# Mutating an antibody Fv against a Minwuia DUF167 protein

The surface this antibody covers runs from an arginine-bearing loop, along a strand with accessible backbone groups, to a patch of valine, leucine and proline beside an aspartate. It belongs to a DUF167 domain-containing protein from an unclassified Minwuia.

Target sequence: MLLHLHVSPGASRSRVEDWRTDPDGTQRLRVRVAAPPEKGKANRAVIRLLADVLNVAPRDIEVVRGEISRAKTVQIAGAEAELRRLLPPQPPSGAQ

Starting Fv: VH: DVQLQESGPSLVKPSQTLSLTCSVTGDSVTSGEWSWIRKFPGNRLEYMGYVQDNGEVYYNPSLKSRISITRDTSKNQYYLDLNSVTTEDTATYYCANADPAYWGQGTLVTVSA VL: DIVLTQSPATLSVTPGNSVSLSCRASQSVTVDFHWYQQKSHESPRLLIKYVVNLHSGIPSRFSGSGSGTDFTLSINSVETEDFGMYFCQQPHDDPDTFGGGTKLEIK

Structure prediction before any mutation:
Amino acid sequence: MLLHLHVSPGASRSRVEDWRTDPDGTQRLRVRVAAPPEKGKANRAVIRLLADVLNVAPRDIEVVRGEISRAKTVQIAGAEAELRRLLPPQPPSGAQ
Amino acid sequence: DVQLQESGPSLVKPSQTLSLTCSVTGDSVTSGEWSWIRKFPGNRLEYMGYVQDNGEVYYNPSLKSRISITRDTSKNQYYLDLNSVTTEDTATYYCANADPAYWGQGTLVTVSA
Amino acid sequence: DIVLTQSPATLSVTPGNSVSLSCRASQSVTVDFHWYQQKSHESPRLLIKYVVNLHSGIPSRFSGSGSGTDFTLSINSVETEDFGMYFCQQPHDDPDTFGGGTKLEIK
């Protein structure tokens, strides 16, 4: 499964926020992470948060786009329908 | 295995500062999130605040000017200071880590004249 | 602050029967929602994190469901060791808050 994210590092704690739609129509799940100051730790915090939320091993999650960007894409191993049921409900595309 | 143990006075007088220590074994206080949580008589839980691995703190706004959370990395301990206590601060105080998943045994602190 | 309202306040059950405990949030917490158990003279124990994910060492008779504002903890075939207090928690919005608890007691 590919999951598009908007990641806010430097938060007081890691949490799952709501979906937002970029100007190009891409829907991104907003997440906040308690990222330490060292490089790469924001990506590890994202992987740990998602592993906990999706009940998968950290090794099943890979940042495939946006390694140094707030707009990230992750690849997650597993059945997409099952994984999406564990996330907040995604709004219909183009509806509201 | 992470273990947490609270220590400090069981009785504090009104207007004084309540000071507690959490001793941590099995992990470093420089790793993760280290919290204080209290349980009032009547089973109400209140999340008081935490210190992160980078040293940044969060305090519950209900306690903001009265609370301080600090740590001593050389002793692997972290601390709660709660200023100007009243009888309404009588509670069981827990230190905790993670979500929190690991909790200390709790220590009852009574605020009484 | 997000208010978590647990119901019922007390639930009496005969061991072997199944129960469900409810927690309602005053606004959406998405999936940032946990369940805890506290037995007499013990510290709270994390049961379930992120609505559905059993914490390590928790028996499979515990399960969670819901999202947003309405959440349920289910215990299939209650055992005598399950009696005690159950609390929900949201870490979604500051400050973190807990529900008022449900006491599970023997009928």
């Amino acid at each position: 499964m590919l999951l598009h994210l908007h990641v806010s590092p430097g938060a007081s704690r890691s949490r799952v926020e709501d979906w937002r739609t970029d100007p190009d129509g891409t829907q991104r799940l907003r997440v906040r992470v308690a990222a330490p100051p060292e490089k790469g730790k924001a990506n590890r915090a994202v992987i740990r948060l998602l592993a906990d939320v999706l009940n998968v091993a950290p090794r099943d999650i890979e940042v495939v786009r946006g390694e140094i960007s707030r707009a990230k894409t992750v690849q997650i191993a597993g059945a997409e329908a099952e994984l999406r049921r564990l996330l907040p409900p995604q709004p219909p595309s183009g509806a509201q | 295995d992470v273990q947490l143990q609270e220590s400090g006075p069981s009785l504090v007088k009104p207007s004084q500062t309540l000071s507690l220590t959490c001793s941590v074994t099995g992990d470093s206080v420089t790793s993760g999130e280290w919290s204080w949580i209290r349980k009032f008589p009547g089973n109400r839980l209140e999340y008081m605040g935490y210190v992160q691995d980078n040293g940044e703190v969060y305090y519950n706004p209900s306690l903001k000017s009265r609370i301080s959370i600090t740590r001593d990395t050389s002793k692997n301990q972290y601390y709660l200071d709660l200023n100007s206590v009243t009888t309404e601060d009588t509670a069981t105080y827990y230190c905790a880590n993670a979500d929190p998943a690991y909790w200390g045994q709790g220590t009852l602190v009574t605020v009484s004249a | 602050d997000i208010v978590l309202t647990q119901s019922p306040a007390t639930l009496s059950v005969t061991p072997g029967n199944s129960v469900s405990l409810s927690c309602r949030a005053s606004q959406s917490v998405t999936v940032d929602f946990h369940w805890y158990q506290q037995k007499s003279h013990e510290s709270p124990r994390l049961l379930i994190k992120y609505v559905v994910n059993l914490h390590s060492g928790i028996p499979s008779r515990f399960s969670g469901s819901g999202s947003g504002t309405d959440f349920t903890l289910s215990i299939n075939s209650v055992e005598t060791e399950d009696f005690g207090m159950y609390f929900c928690q949201q870490p979604h919005d500051d400050p973190d808050t807990f529900g008022g608890g449900t006491k599970l007691e023997i009928k």

All structures here are predicted, and every outcome is computed from the modelled interface rather than measured. Binder residues carry a VH or VL label, unlabelled residues belong to the target, and numbering is sequential along each chain. Each variant is compared with its parent, the best design so far.

At the start, VH E33 and VL D96 form salt bridges with R13, while VL D94 pairs with R15. CDR-L1 lies against the strand around V16, and CDR-L2 covers the helical residues D52, V53 and L86.

## VL T30S

VL T30S, in CDR-L1, leaves the modelled interface about as good as before. Threonine hydrogen-bonds to the V16 backbone and rests against E17 and P88. Serine, a methyl group smaller, gives up that packing and bonds to the E17 backbone instead, while VL D96 gains packing against R13. The exchange appears even, and the parent stays.

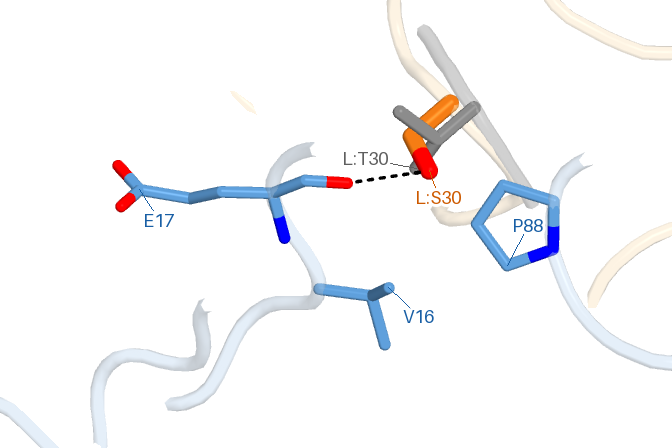
VL T30S is shown with the old side chain in gray, the new one in orange, and target residues V16, E17 and P88 in blue. Dashes in these pictures mark polar contacts in a single prediction; only those that persist from model to model count as bonds in the text.

## VL H92Y

With VL H92Y in CDR-L3, the variant roughly matches its parent in silico. The backbone hydrogen bond to R15 survives, but histidine's bond to the V16 backbone gives way to tyrosine packing against E17. VH Y50 also loses its packing with R13. The new contact may offset these losses, and the mutation is not carried forward.

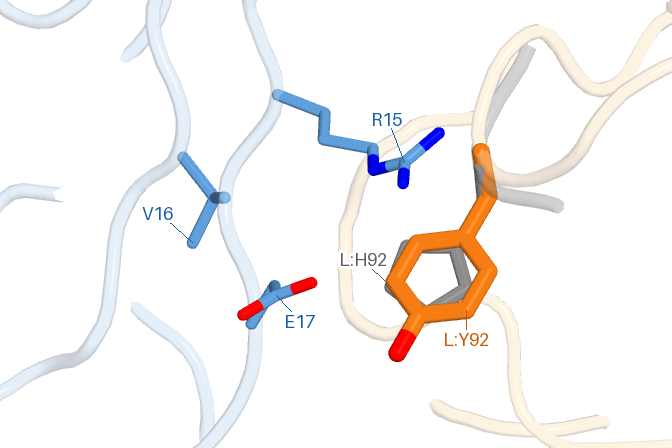
VL H92Y appears beside target residues R15, V16 and E17.

## VL D32F

The modelled interface deteriorates sharply with VL D32F. In the parent, this CDR-L1 aspartate lies against R15 and V16 and hydrogen-bonds to the V16 backbone. The variant cannot be placed reliably on the target, so its contacts are unknown. Phenylalanine is bulkier and its side chain cannot form that bond, which plausibly suits the strand poorly.

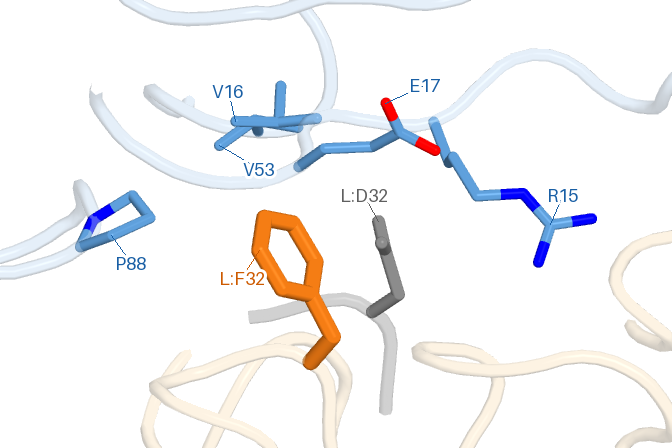
VL D32F is drawn with target residues R15, V16, E17, V53 and P88.

## VL H92Q

VL H92Q underperforms in silico by a wide margin. Histidine makes hydrogen bonds with R15 and the V16 backbone, whereas the glutamine variant yields no trustworthy binding arrangement. Since tyrosine is tolerated without the V16 bond, a flat ring may matter more here than hydrogen-bonding ability.

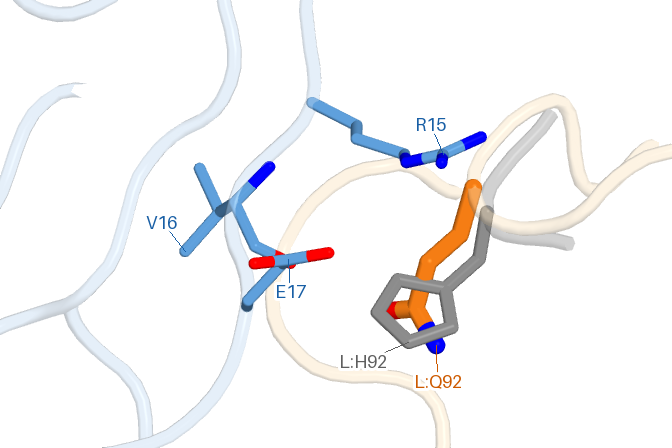
VL H92Q is laid onto the parent's pose near target residues R15, V16 and E17.

## VL T30R

After VL T30R, the modelled interface deteriorates greatly. Threonine fits against V16, E17 and P88, but the prediction for arginine is too uncertain to read contacts from. A positive charge might look attractive beside E17, yet the tolerance for serine suggests that this position favors a short side chain.

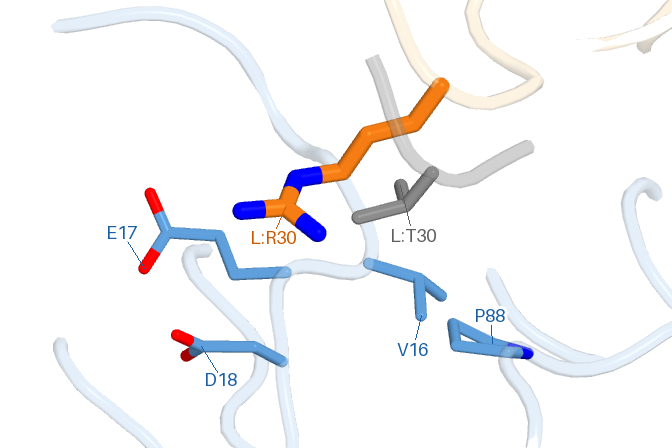
VL T30R is shown near target residues V16, E17, D18 and P88.

## VL T30D and VL D96S

Combining VL T30D in CDR-L1 with VL D96S in CDR-L3 gives a variant that heavily underperforms in silico. Its position on the target is unresolved. Aspartate replaces the threonine bonded to the V16 backbone and may repel E17, while serine cannot maintain the salt bridge from VL D96 to R13. Either mutation, or both, could be responsible.

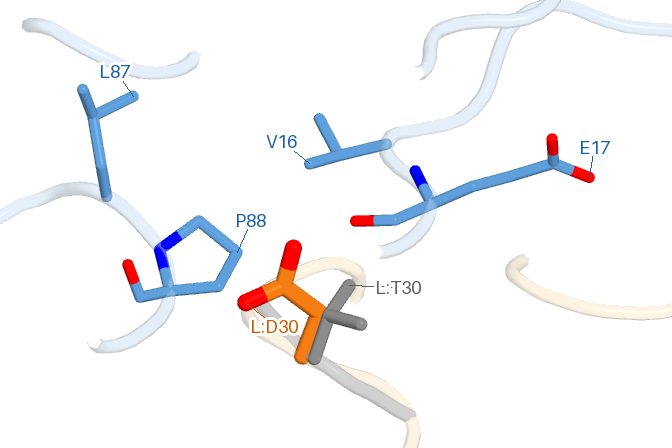
VL T30D is overlaid on the parent's pose with target residues V16, E17, L87 and P88.

## VL D94E

VL D94E, in CDR-L3, makes little difference in silico. Glutamate preserves the salt bridge with R15 and, being one methylene longer, also reaches S12 for a hydrogen bond. The conserved charge may be what counts, as the added bond brings no clear benefit. The starting design remains the parent.

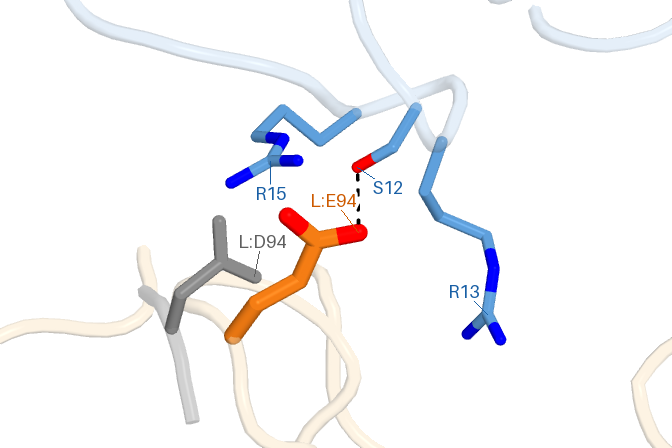
VL D94E appears with target residues S12, R13 and R15.

## VH Q52R and VL D32N

The modelled interface improves when VH Q52R and VL D32N arrive together. In CDR-H2, glutamine's hydrogen bond to the S12 backbone is replaced by one from the longer arginine to the A34 backbone. In CDR-L1, asparagine retains aspartate's shape without its charge, keeping the R15 packing and the V16 backbone bond, though not the V16 packing.

Elsewhere, the backbones of VL P91 and VL H92 gain bonds to R15 and R32 respectively, and VH Y50 loses its bond to S12. Neither mutation is tested alone, so the credit cannot be divided. Both pass into the new parent.

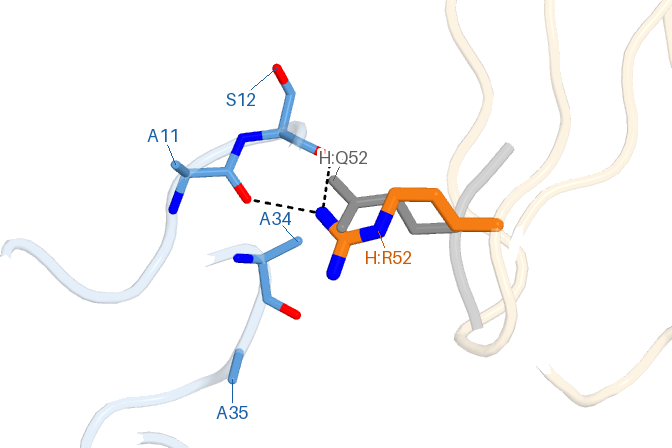
VH Q52R is drawn beside target residues A11, S12, A34 and A35.

## VL H92W

The VL H92W variant underperforms this parent in silico. Tryptophan keeps histidine's backbone bond to R32 and adds packing against R15 and E17, but VL D94 loses the salt bridge it makes with R13 in the parent. The larger ring may shift CDR-L3, buying local contact at a neighbor's expense.

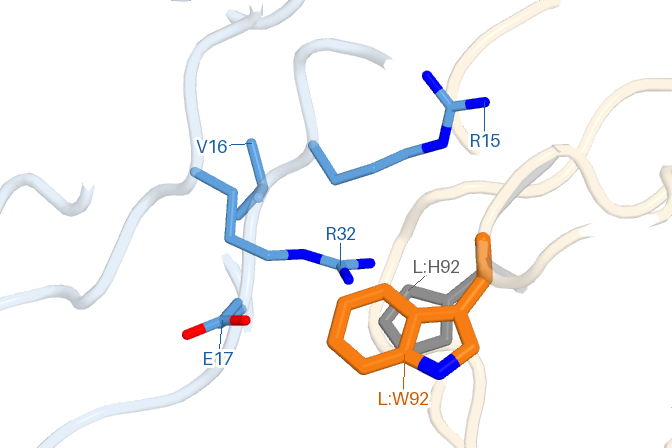
VL H92W is shown among target residues R15, V16, E17 and R32.

## VL V52I

With VL V52I in CDR-L2, the modelled interface improves. Valine touches L86, whereas isoleucine, one carbon larger, lies against both R85 and L86. Nearby, VL Y50 gains a hydrogen bond to target D52, while VL N53 loses its bond to that residue's backbone and its packing with N55. Fuller coverage of the helix probably contributes to the gain, and this variant becomes the parent.

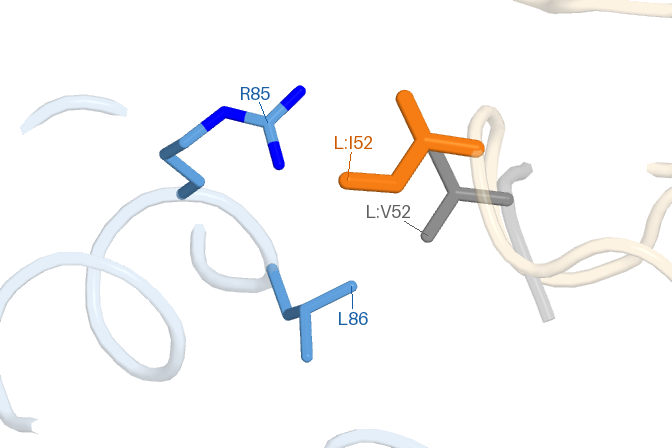
VL V52I appears next to target residues R85 and L86.

## VL T30S in the current parent

This time, VL T30S outperforms its parent in silico and is kept. The hydrogen bond again moves from the V16 backbone to that of E17, but serine now retains packing against E17, and VL V31 gains contact with L87. Threonine in this parent also has no P88 packing to lose. These differences may explain why a previously neutral mutation now helps.

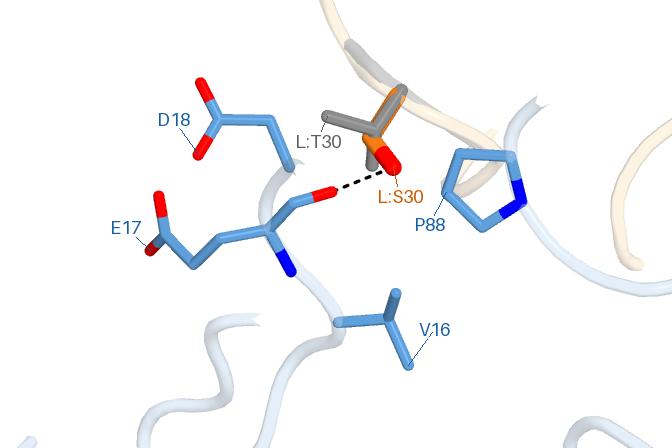
VL T30S is drawn with target residues V16, E17, D18 and P88.

## VH N54D

The modelled interface holds about level with VH N54D. Neither asparagine nor aspartate makes a lasting target contact from this CDR-H2 position. VH R52 loses its bond to the A34 backbone without evident cost, which hints that this bond is dispensable. The parent is unchanged.

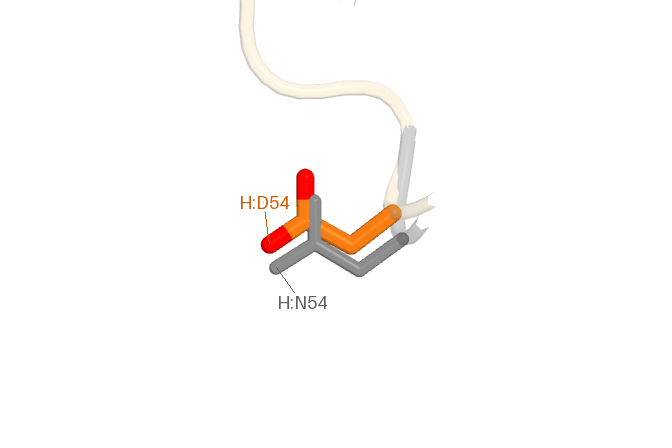
VH N54D is shown with no target residue close enough to draw.

## VL P91S

VL P91S, in CDR-L3, causes the modelled interface to deteriorate steeply. Proline's backbone hydrogen-bonds to R15, while serine only grazes R13 and R15. VL H92 picks up a backbone bond to R15, but the VH E33 salt bridge to R13, the VH R52 bond to the S12 backbone and the VL V31 contact with L87 disappear. Such scattered losses suggest that proline's rigidity holds the loop in a shape that helps seat both chains.

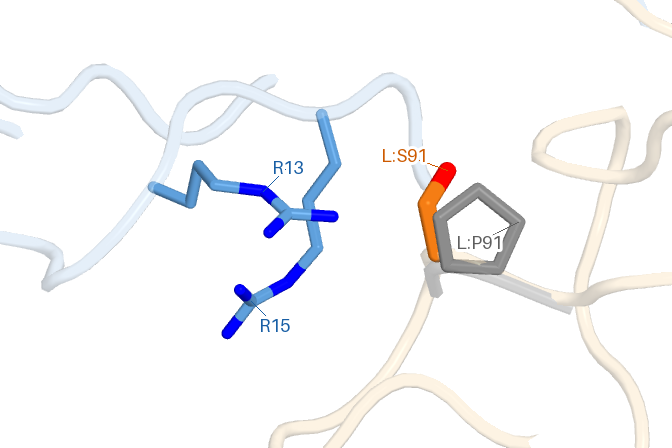
VL P91S appears beside target residues R13 and R15.

## VL H92Y and VL P95I

Together, the CDR-L3 mutations VL H92Y and VL P95I underperform in silico. Tyrosine packs against R15 and E17, and its backbone bonds to R15 where histidine's bonds to R32. VL position 95 has no consistent target contact before or after.

VH Y58 gains packing with S12, and VH D99 no longer sits near the like charge of target D52. However, VH E33 loses its salt bridge to R13 and VH R52 its bond to S12. Removing proline may reshape the loop, but tyrosine alone is tested only in an earlier parent, so the cause remains open.

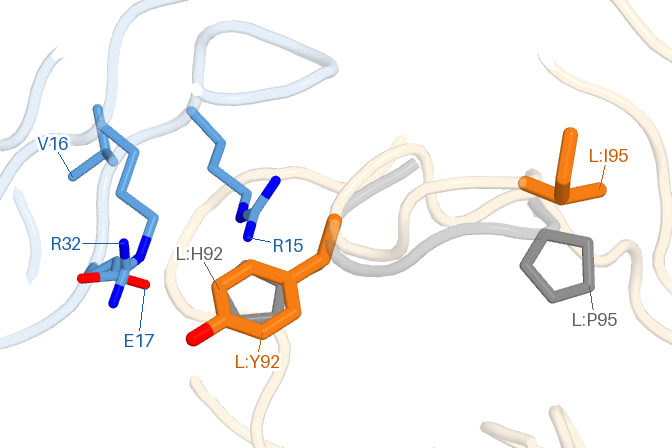
VL H92Y and VL P95I are drawn with target residues R15, V16, E17 and R32.

## VL D93G

The modelled interface deteriorates with VL D93G. This CDR-L3 aspartate forms a salt bridge with R32, whereas glycine makes no persistent contact. VH Y50 replaces VH R52 in bonding to the S12 backbone, and VL H92 gains a backbone bond to R15, but the VH E33 bridge to R13 and the VL N32 packing against R15 are lost. Both the missing charge and glycine's flexibility could contribute.

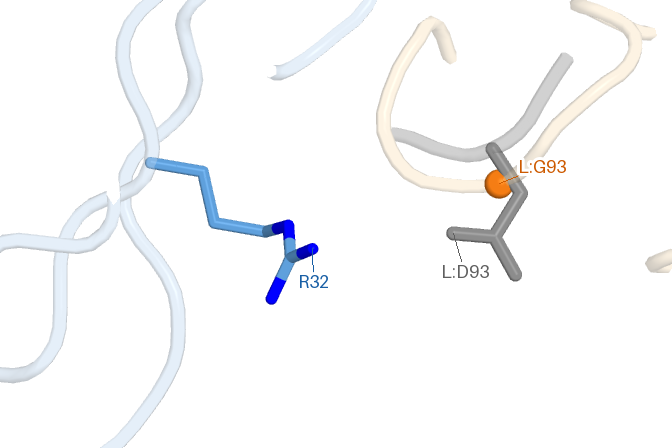
VL D93G is shown with target residue R32.

## The resulting design

The best design carries VH Q52R with VL T30S, VL D32N and VL V52I. It far outperforms the starting Fv in silico, and its interface is predicted with confidence.

Final Fv: VH: DVQLQESGPSLVKPSQTLSLTCSVTGDSVTSGEWSWIRKFPGNRLEYMGYVRDNGEVYYNPSLKSRISITRDTSKNQYYLDLNSVTTEDTATYYCANADPAYWGQGTLVTVSA VL: DIVLTQSPATLSVTPGNSVSLSCRASQSVSVNFHWYQQKSHESPRLLIKYVINLHSGIPSRFSGSGSGTDFTLSINSVETEDFGMYFCQQPHDDPDTFGGGTKLEIK

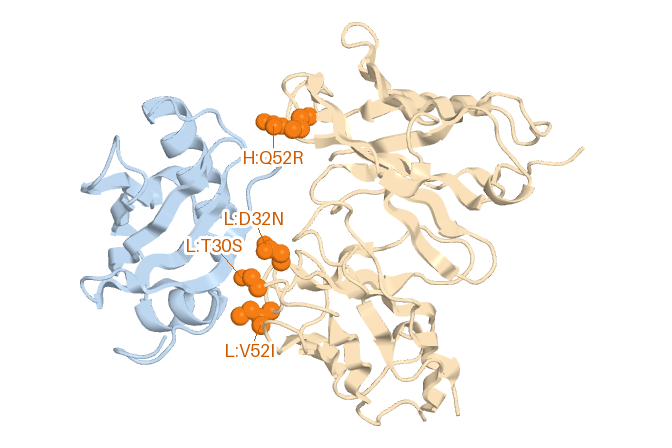
The whole final complex shows the target in pale blue, the binder in pale orange and the mutated side chains as orange spheres.

## What this target wants from a binder

The predictions favor acidic side chains facing the target's arginines: VH E33, VL D94 and VL D96 around R13, and VL D93 at R32. Along the strand from R15 to E17, they favor compact hydrogen-bonding residues, namely VL S30 and VL N32. The asparagine's benefit is seen only together with VH R52, which reaches the backbones of S12 and A34.

Over the patch from R85 to P88, the models favor branched aliphatic residues, VL V31 and VL I52, while VL K49 and VL Y50 engage target D52. In CDR-L3 they prefer proline at VL position 91 and a modest ring, such as histidine, at VL position 92.

They disfavor arginine at VL 30, phenylalanine at VL 32, serine at VL 91, glutamine or tryptophan at VL 92, and glycine at VL 93. Extra packing is not predicted to pay when it comes with the loss of a salt bridge to R13.